# Editing a nanobody against a Virgibacillus YolD-like protein

The target was a YolD-like family protein from Virgibacillus.

Target sequence: MQDRGTIKWTASTMMMPEQTAMLKKYFAETEHKEKPILDEQQLADINMKLQCALHNDLTVKVKHFKNHDYYHVKGKLKMINSKRCTLQLNDADHTEIAFENLLDVTVL

Starting nanobody, numbered sequentially along its chain: QVQLVESGGGLVQAGGSLRLSCAASGFTGFIITMRWYRQAPGKEREWVAAIESFDGNTYYADSVKGRFTISRDNAKNTVYLQMNSLKPEDTAVYYCNVEDLIPGAGRGDYWGQGTQVTVSA

Modelled complex:
Amino acid sequence: MQDRGTIKWTASTMMMPEQTAMLKKYFAETEHKEKPILDEQQLADINMKLQCALHNDLTVKVKHFKNHDYYHVKGKLKMINSKRCTLQLNDADHTEIAFENLLDVTVL
Amino acid sequence: QVQLVESGGGLVQAGGSLRLSCAASGFTGFIITMRWYRQAPGKEREWVAAIESFDGNTYYADSVKGRFTISRDNAKNTVYLQMNSLKPEDTAVYYCNVEDLIPGAGRGDYWGQGTQVTVSA
Repeated sequence: MQDRGTIKWTASTMMMPEQTAMLKKYFAETEHKEKPILDEQQLADINMKLQCALHNDLTVKVKHFKNHDYYHVKGKLKMINSKRCTLQLNDADHTEIAFENLLDVTVL
Repeated sequence: QVQLVESGGGLVQAGGSLRLSCAASGFTGFIITMRWYRQAPGKEREWVAAIESFDGNTYYADSVKGRFTISRDNAKNTVYLQMNSLKPEDTAVYYCNVEDLIPGAGRGDYWGQGTQVTVSA
């Protein structure tokens, strides 16, 4: 459990139901992750791994951004859809990932 | 920095052949499509040929089908246009176009500066 530090309370402050809701929203927003900006080395690495995995029919683990969080999916690459700008995998759910949300590729 | 450099243009007699090259460098995205366009004096730029990176499929405008062949060197990020049975109507500046998909950012679209092809009667 991450200790986010102590929220400073004054001795005279009472927690009202509205204040409790505000604190819950604050903590939910602090758990939101931001979409990172990938540098040129990261982009080149992802490009190389995608080409390698497509050419050699390799299984990959793909990291992608969704709903303020990071997710991973494993599978072989099915195709790159140029019109939709997406990466499609041959996993159980037939996952389709927009390139704008593609963050990393690892060859397994 | 992305660069596209066309070469191989020149003057040729009708019925002759030329091979254009487009060298792509500085791409950090996944190249999905490489194309050739051309523009004759006083006319709008028109599409000529395309090659898709994923499946290698090629496509041609009706005006060049059977005479022109687009191809790609996988190792060099270079696209070629072999132009056979050239006609005076093929006289134009030929432009290379590349699309890529950039992880985290989306689609990129890039153009070269062009190479002149002149076909004399």

All structures and binding outcomes were computed rather than measured.

## Trial 1: Ile102 to Leu, Ala105 to Lys, Arg107 to His

In the binder's CDR3, Ile102 rested on target Leu43 and Ala105 grazed target Phe99 and Glu100. Arg107 lay against target Cys85 and hydrogen-bonded to the target backbone at Ser82 and Lys83. Due to these edits, the predicted interaction was severely undermined. No reliable pose emerged, perhaps partly because histidine lacks arginine's reach.

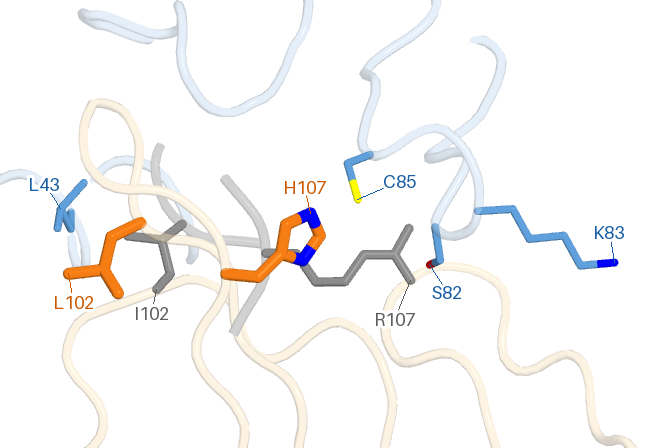
Arg107 to His and Ile102 to Leu near target Leu43, Ser82, Lys83 and Cys85, with old side chains gray, new ones orange and target residues blue. These views use one predicted model apiece and draw its polar contacts as dashes; the text follows the consensus of the predictions, so the two can differ.

## Trial 2: Ile102 to Glu, Pro103 to Asp, Arg107 to Asn

Between two positions just tested, binder Pro103 sat against target Leu43, Ile46, Phe99 and Leu102. The edits likely made the nanobody a far looser binder than the running best. Its placement became uncertain, plausibly because two carboxylates would be costly to bury on a hydrophobic patch.

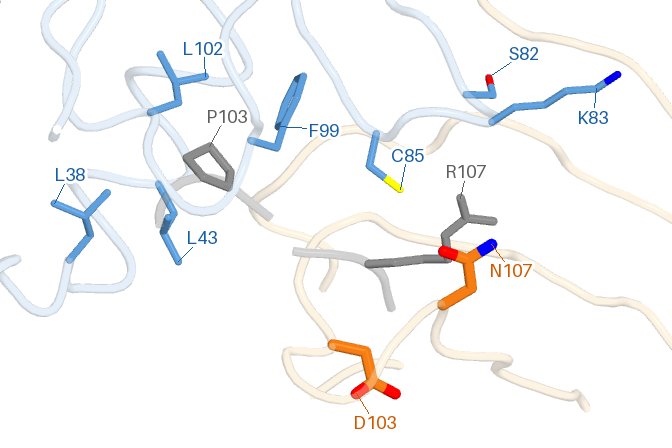
Arg107 to Asn and Pro103 to Asp, laid onto the earlier pose near target Leu43, Cys85 and Phe99.

## Trial 3: Gly29 to Asp, Phe30 to Gln, Glu52 to Tyr

In the binder's CDR1, the Gly29 backbone hydrogen-bonded to target Asn47, while Phe30 covered target Leu50, Gln51 and Leu54 on a helix and Ile80 on a strand. Glu52, in CDR2, brushed target Ser82. The combination was a large predicted loss for binding. It gave no dependable complex, and glutamine probably replaced the ring's nonpolar surface poorly.

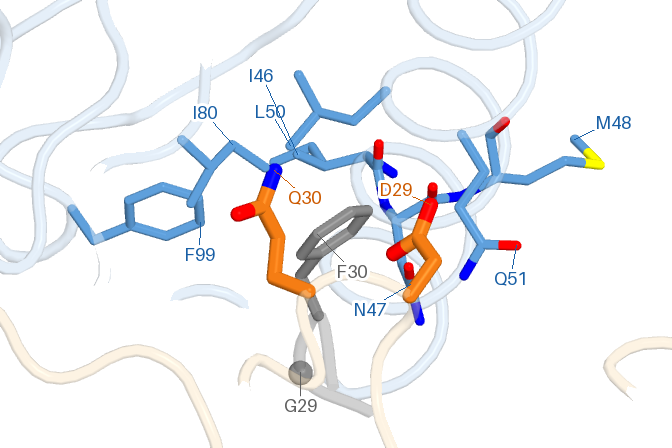
Phe30 to Gln and Gly29 to Asp, overlaid on the earlier pose near target Asn47, Leu50 and Ile80.

## Trial 4: Phe30 to Tyr, Leu101 to His, Pro103 to Leu

All three original binder residues met hydrophobic groups, with Leu101 in CDR3 lying on target Cys85 and Phe99. The change seemed to hurt modelled binding badly. With the pose unresolved, either added polarity or the loss of proline's rigidity could have been responsible.

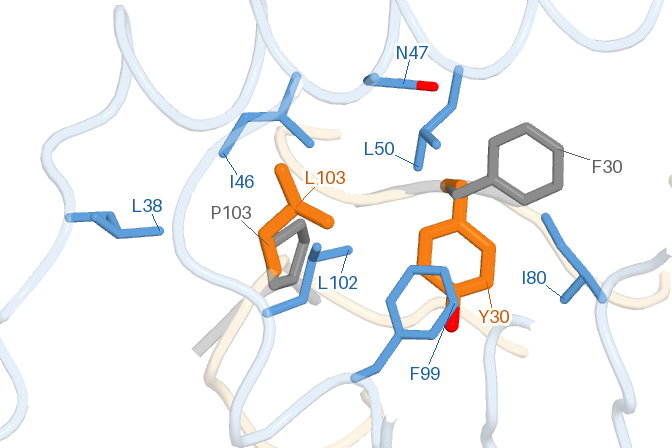
Phe30 to Tyr and Pro103 to Leu, laid onto the earlier pose near target Ile46, Leu50 and Phe99.

## Trial 5: Phe30 to Tyr, Phe54 to Leu, Gly106 to Ile

The tyrosine edit returned with two peripheral ones. Binder Phe54, in CDR2, skimmed target Leu54 and Ile80, and Gly106, in CDR3, skimmed target Glu100. In simulations of the complex, the variant bound far less favorably than the running best. It could not be placed reliably, possibly because the hydroxyl was unwelcome or the loop needed glycine's flexibility.

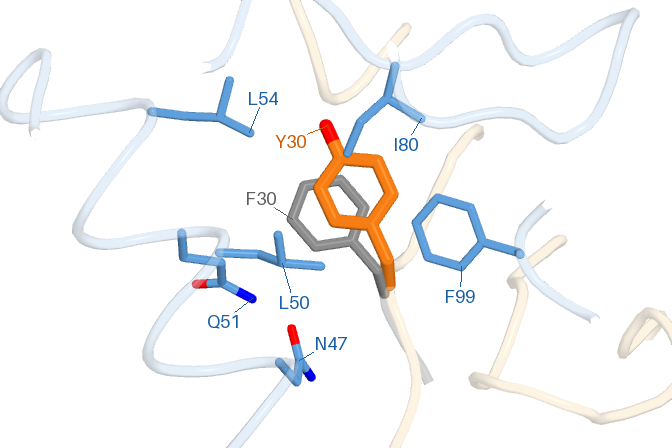
Phe30 to Tyr, overlaid on the earlier pose near target Leu50, Leu54 and Ile80.

## Trial 6: Leu101 to Phe, Gly104 to Tyr, Arg107 to Leu

Between binder Leu101 and Arg107, which both touched target Cys85, the Gly104 backbone hydrogen-bonded to target Lys35, Phe99 and Leu102. Due to these edits, the computed interaction was greatly weakened. No clear pose remained. Two new rings may have crowded the loop, and leucine could not supply arginine's side-chain hydrogen bonds.

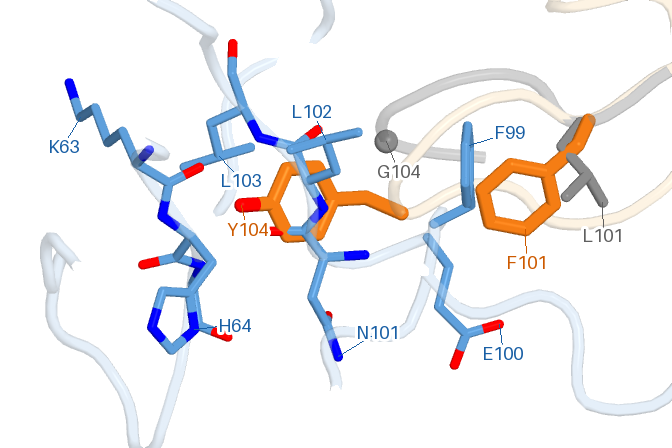
Gly104 to Tyr and Leu101 to Phe, laid onto the earlier pose near target Phe99, Glu100 and Leu102.

## Trial 7: Thr28 to Ile, Leu101 to Gly, Gly104 to Arg

Binder Thr28, in CDR1, leaned on target Leu43, while Leu101 and Gly104 both engaged target Phe99. The edits likely made a much looser binder than the running best. The arrangement was indeterminate, but glycine removed a hydrophobic side chain and arginine may have been too long for position 104.

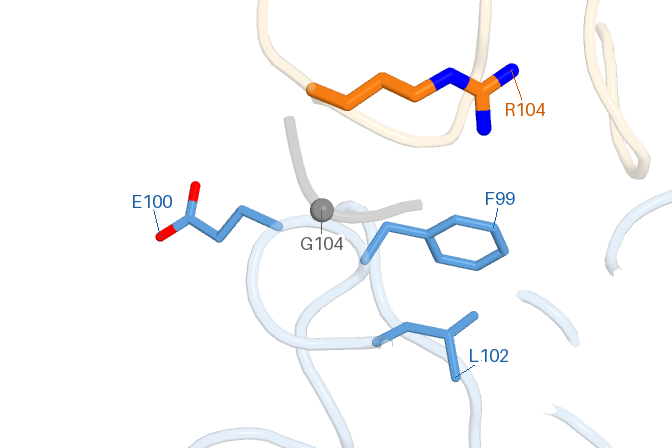
Gly104 to Arg, overlaid on the earlier pose near target Phe99, Glu100 and Leu102.

## Trial 8: Phe30 to Ser, Ile32 to Ser, Gly106 to His

Binder Ile32 lay against target Ser82, near Phe30's hydrophobic site, whereas Gly106 made little contact. These edits were a heavy predicted loss for binding. No trustworthy pose formed, perhaps because two serines left CDR1 too little nonpolar surface.

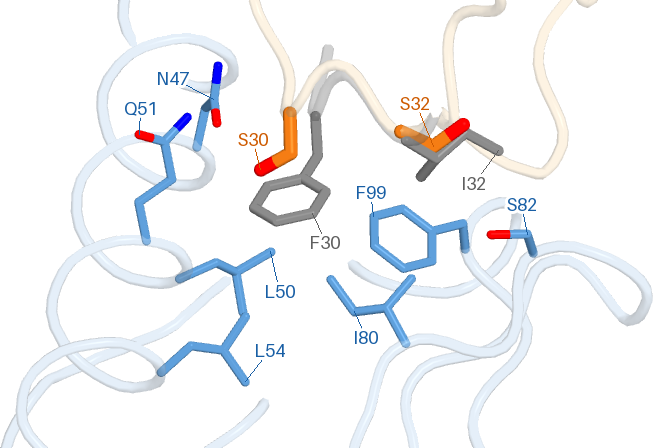
Phe30 to Ser and Ile32 to Ser, laid onto the earlier pose near target Leu50, Ile80 and Ser82.

## Trial 9: Thr28 to Ile, Gly29 to Arg, Pro103 to Asp

Binder Thr28 and Pro103 shared target Leu43, and Gly29 bonded to Asn47 on the same target helix. The change seemed to hurt predicted binding severely. The pose was again unsettled. As in trial 2, a charge replacing the proline was a plausible but unisolated cause.

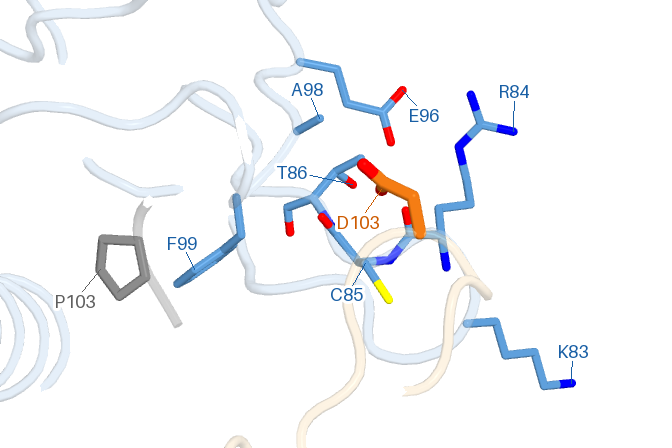
Pro103 to Asp, overlaid on the earlier pose near target Cys85, Thr86 and Phe99.

## Trial 10: Phe54 to Ala, Ile102 to Pro

Binder Phe54 touched the target only lightly, and Ile102 met target Leu43. In simulations, this variant bound much less favorably than the running best and had no convincing pose. Those modest contacts hardly explained the loss, although consecutive prolines might have distorted CDR3.

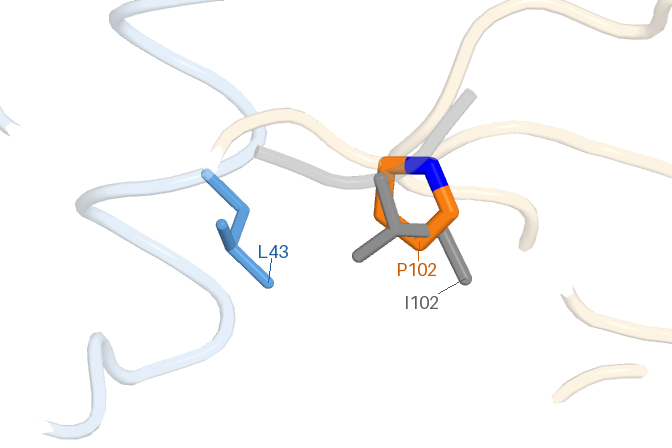
Ile102 to Pro beside target Leu43.

## Trial 11: Ile32 to Leu, Gly104 to Asn, Ala105 to Arg

In the binder, still the starting design, Ile32 touched target Ser82, Gly104 bonded through its backbone alone, and Ala105 scarcely reached the target. Due to these edits, the predicted interaction was reinforced, and the variant became the running best.

Binder Leu32 kept the contact with target Ser82. Asn104 retained backbone bonds to target Lys35 and Phe99, used its side chain to bond to the target backbone at Pro36, Leu38 and Leu102, and nestled against target Leu38 and Leu43. Arg105 also bonded to the backbone of target Leu38 and lay along Leu43.

Elsewhere, binder Pro103 gained contact with target Asn47, but it and Ile102 loosened from target Leu43, and Gly29 lost its hydrogen bond. The new bonds to the target's loops probably outweighed these losses, with a compact amide fitting where tyrosine and arginine may not have. No edit could be credited alone.

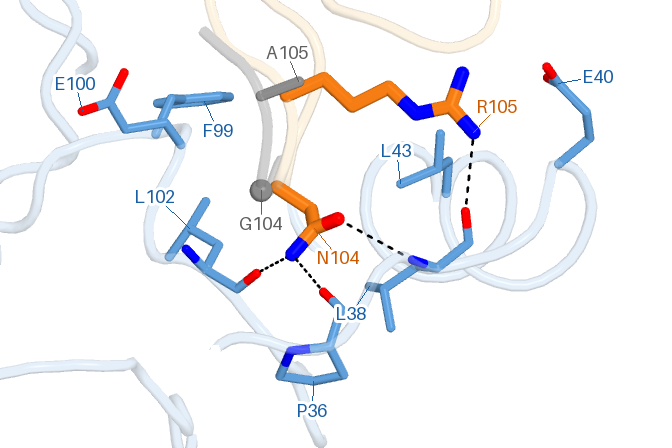
Gly104 to Asn and Ala105 to Arg near target Pro36, Leu38, Leu43 and Leu102.

## Trial 12: Leu32 to Phe, Arg105 to Ala, Arg107 to Pro

Binder Leu32 touched target Ser82, while Arg105 and Arg107 bonded to the target backbone at Leu38 and Ser82, respectively. The edits likely made a far looser binder than the running best. No reliable pose survived. Alanine at 105 had been tolerated at the start, so the new proline, the bulkier ring or the joint loss of both arginines seemed likelier causes.

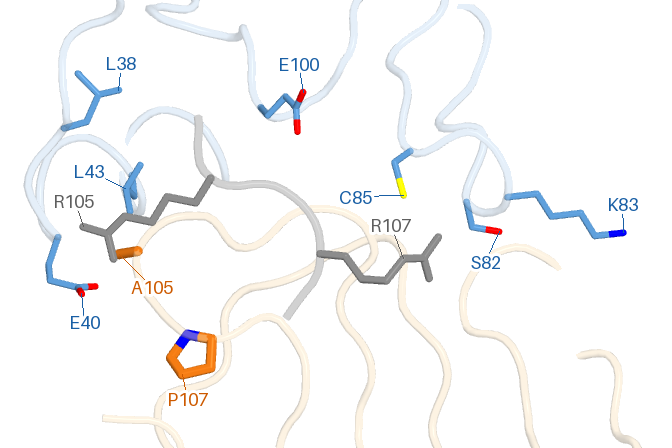
Arg105 to Ala and Arg107 to Pro, laid onto the earlier pose near target Leu38, Ser82 and Cys85.

## Trial 13: Thr28 to Val, Ile102 to Val

By now binder Thr28 only grazed target Glu40, Leu43 and Asn47, and Ile102 only grazed target Leu43 and Phe99. The pair of edits was a predicted gain for binding and was carried forward. Both valines settled on target Leu43, Val28 also reached target Ala44, and binder Pro103 packed against target Leu102. Small, branched, nonpolar side chains apparently suited this helix face.

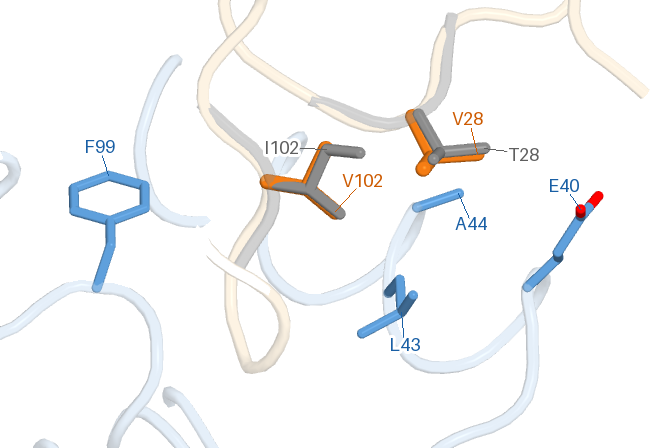
Thr28 to Val and Ile102 to Val near target Leu43, Ala44 and Phe99.

## Trial 14: Phe30 to Asn, Gly106 to Lys

Binder Phe30 now contacted target Asn47, Leu50, Gln51, Ile80 and Phe99, while Gly106 remained at the edge of target Glu100. The change seemed to hurt computed binding greatly. The pose was undefined, and any attraction between lysine and glutamate probably could not offset losing the ring.

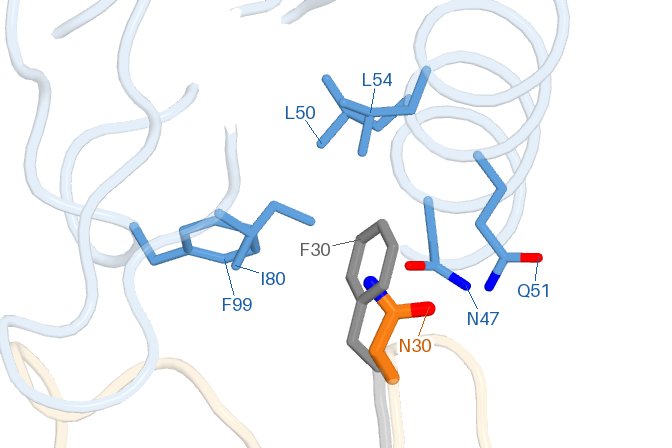
Phe30 to Asn, overlaid on the earlier pose near target Leu50, Ile80 and Phe99.

## Trial 15: Val28 to Thr, Phe30 to Asn

Binder Val28 lay on target Leu43 and Ala44, and Phe30 occupied the same broad site. In simulations, the variant bound far less favorably than the running best, without a dependable pose. Because threonine had been tolerated earlier, the loss of Phe30 was the likelier cause.

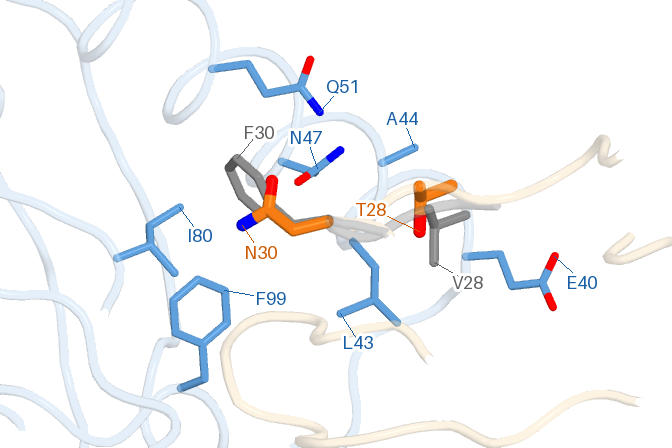
Phe30 to Asn and Val28 to Thr, laid onto the earlier pose near target Leu43, Ala44 and Ile80.

## Trial 16: Gly29 to Ser, Asp100 to Met, Gly108 to Gln

Binder Gly29 now only brushed target Asn47, and Asp100 and Gly108 in CDR3 had no persistent target contact. Due to these edits, the modelled interaction was strengthened, and all three were kept.

Binder Ser29 hydrogen-bonded to target Asn47. Binder Phe27 came to rest on target Leu43, Ala44 and Asn47, while Val28 gave up the first two and Phe30 the last. Serine's small hydroxyl may have helped reseat CDR1. Met100 and Gln108 still made no steady contact, although indirect effects could not be excluded.

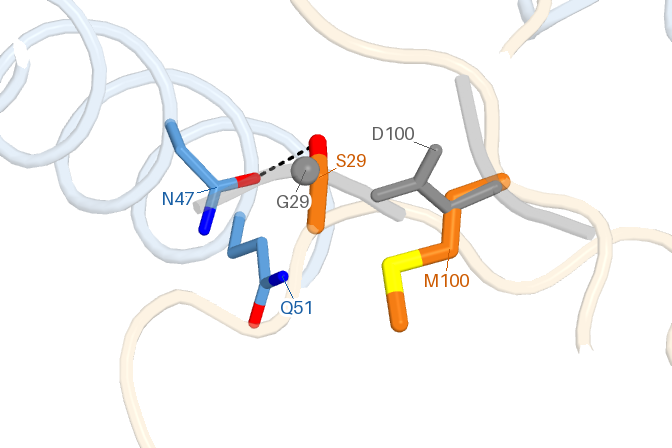
Gly29 to Ser and Asp100 to Met, shown with target Asn47 and Gln51.

## The final design

The overall best carried the edits of trials 11, 13 and 16. It was predicted to bind far better than the starting design, with a confidently modelled interface.

Final sequence: QVQLVESGGGLVQAGGSLRLSCAASGFVSFILTMRWYRQAPGKEREWVAAIESFDGNTYYADSVKGRFTISRDNAKNTVYLQMNSLKPEDTAVYYCNVEMLVPNRGRQDYWGQGTQVTVSA

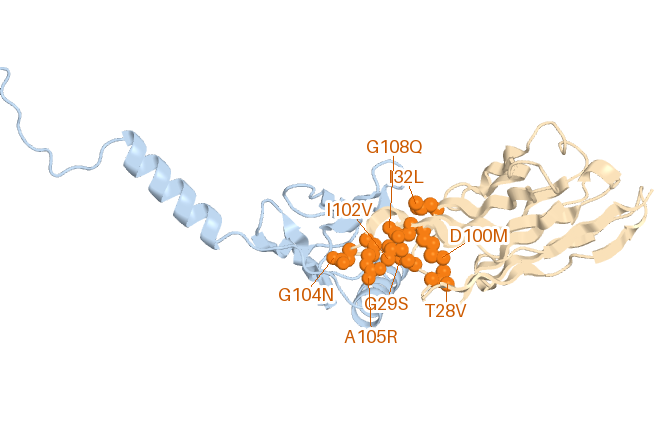
The final complex, with the target pale blue, the binder pale orange and side chains differing from the start as orange spheres.

## What this target wants from a binder

The predictions favored nonpolar cover for the target's helices and neighboring strands. Binder Phe30 occupied the site around target Leu50, Leu54, Ile80 and Phe99, and Phe27 covered target Leu43 and Ala44. Binder Leu101 and Pro103 both met target Phe99, Leu101 and Arg107 lay on target Cys85, and Leu32 touched target Ser82. Valine was accepted at binder positions 28 and 102.

They also favored well-placed hydrogen bonds: a small hydroxyl at binder position 29 for target Asn47, and a compact amide at 104 with arginine at 105 for the target backbone around Pro36 and Leu38.

They disfavored variants that replaced binder Phe30, even with tyrosine, or replaced Leu101, Pro103, Gly106 or Arg107, as well as those with charge at 29 or a large side chain at 104. Since every trial combined edits, these preferences remained inferences about individual positions.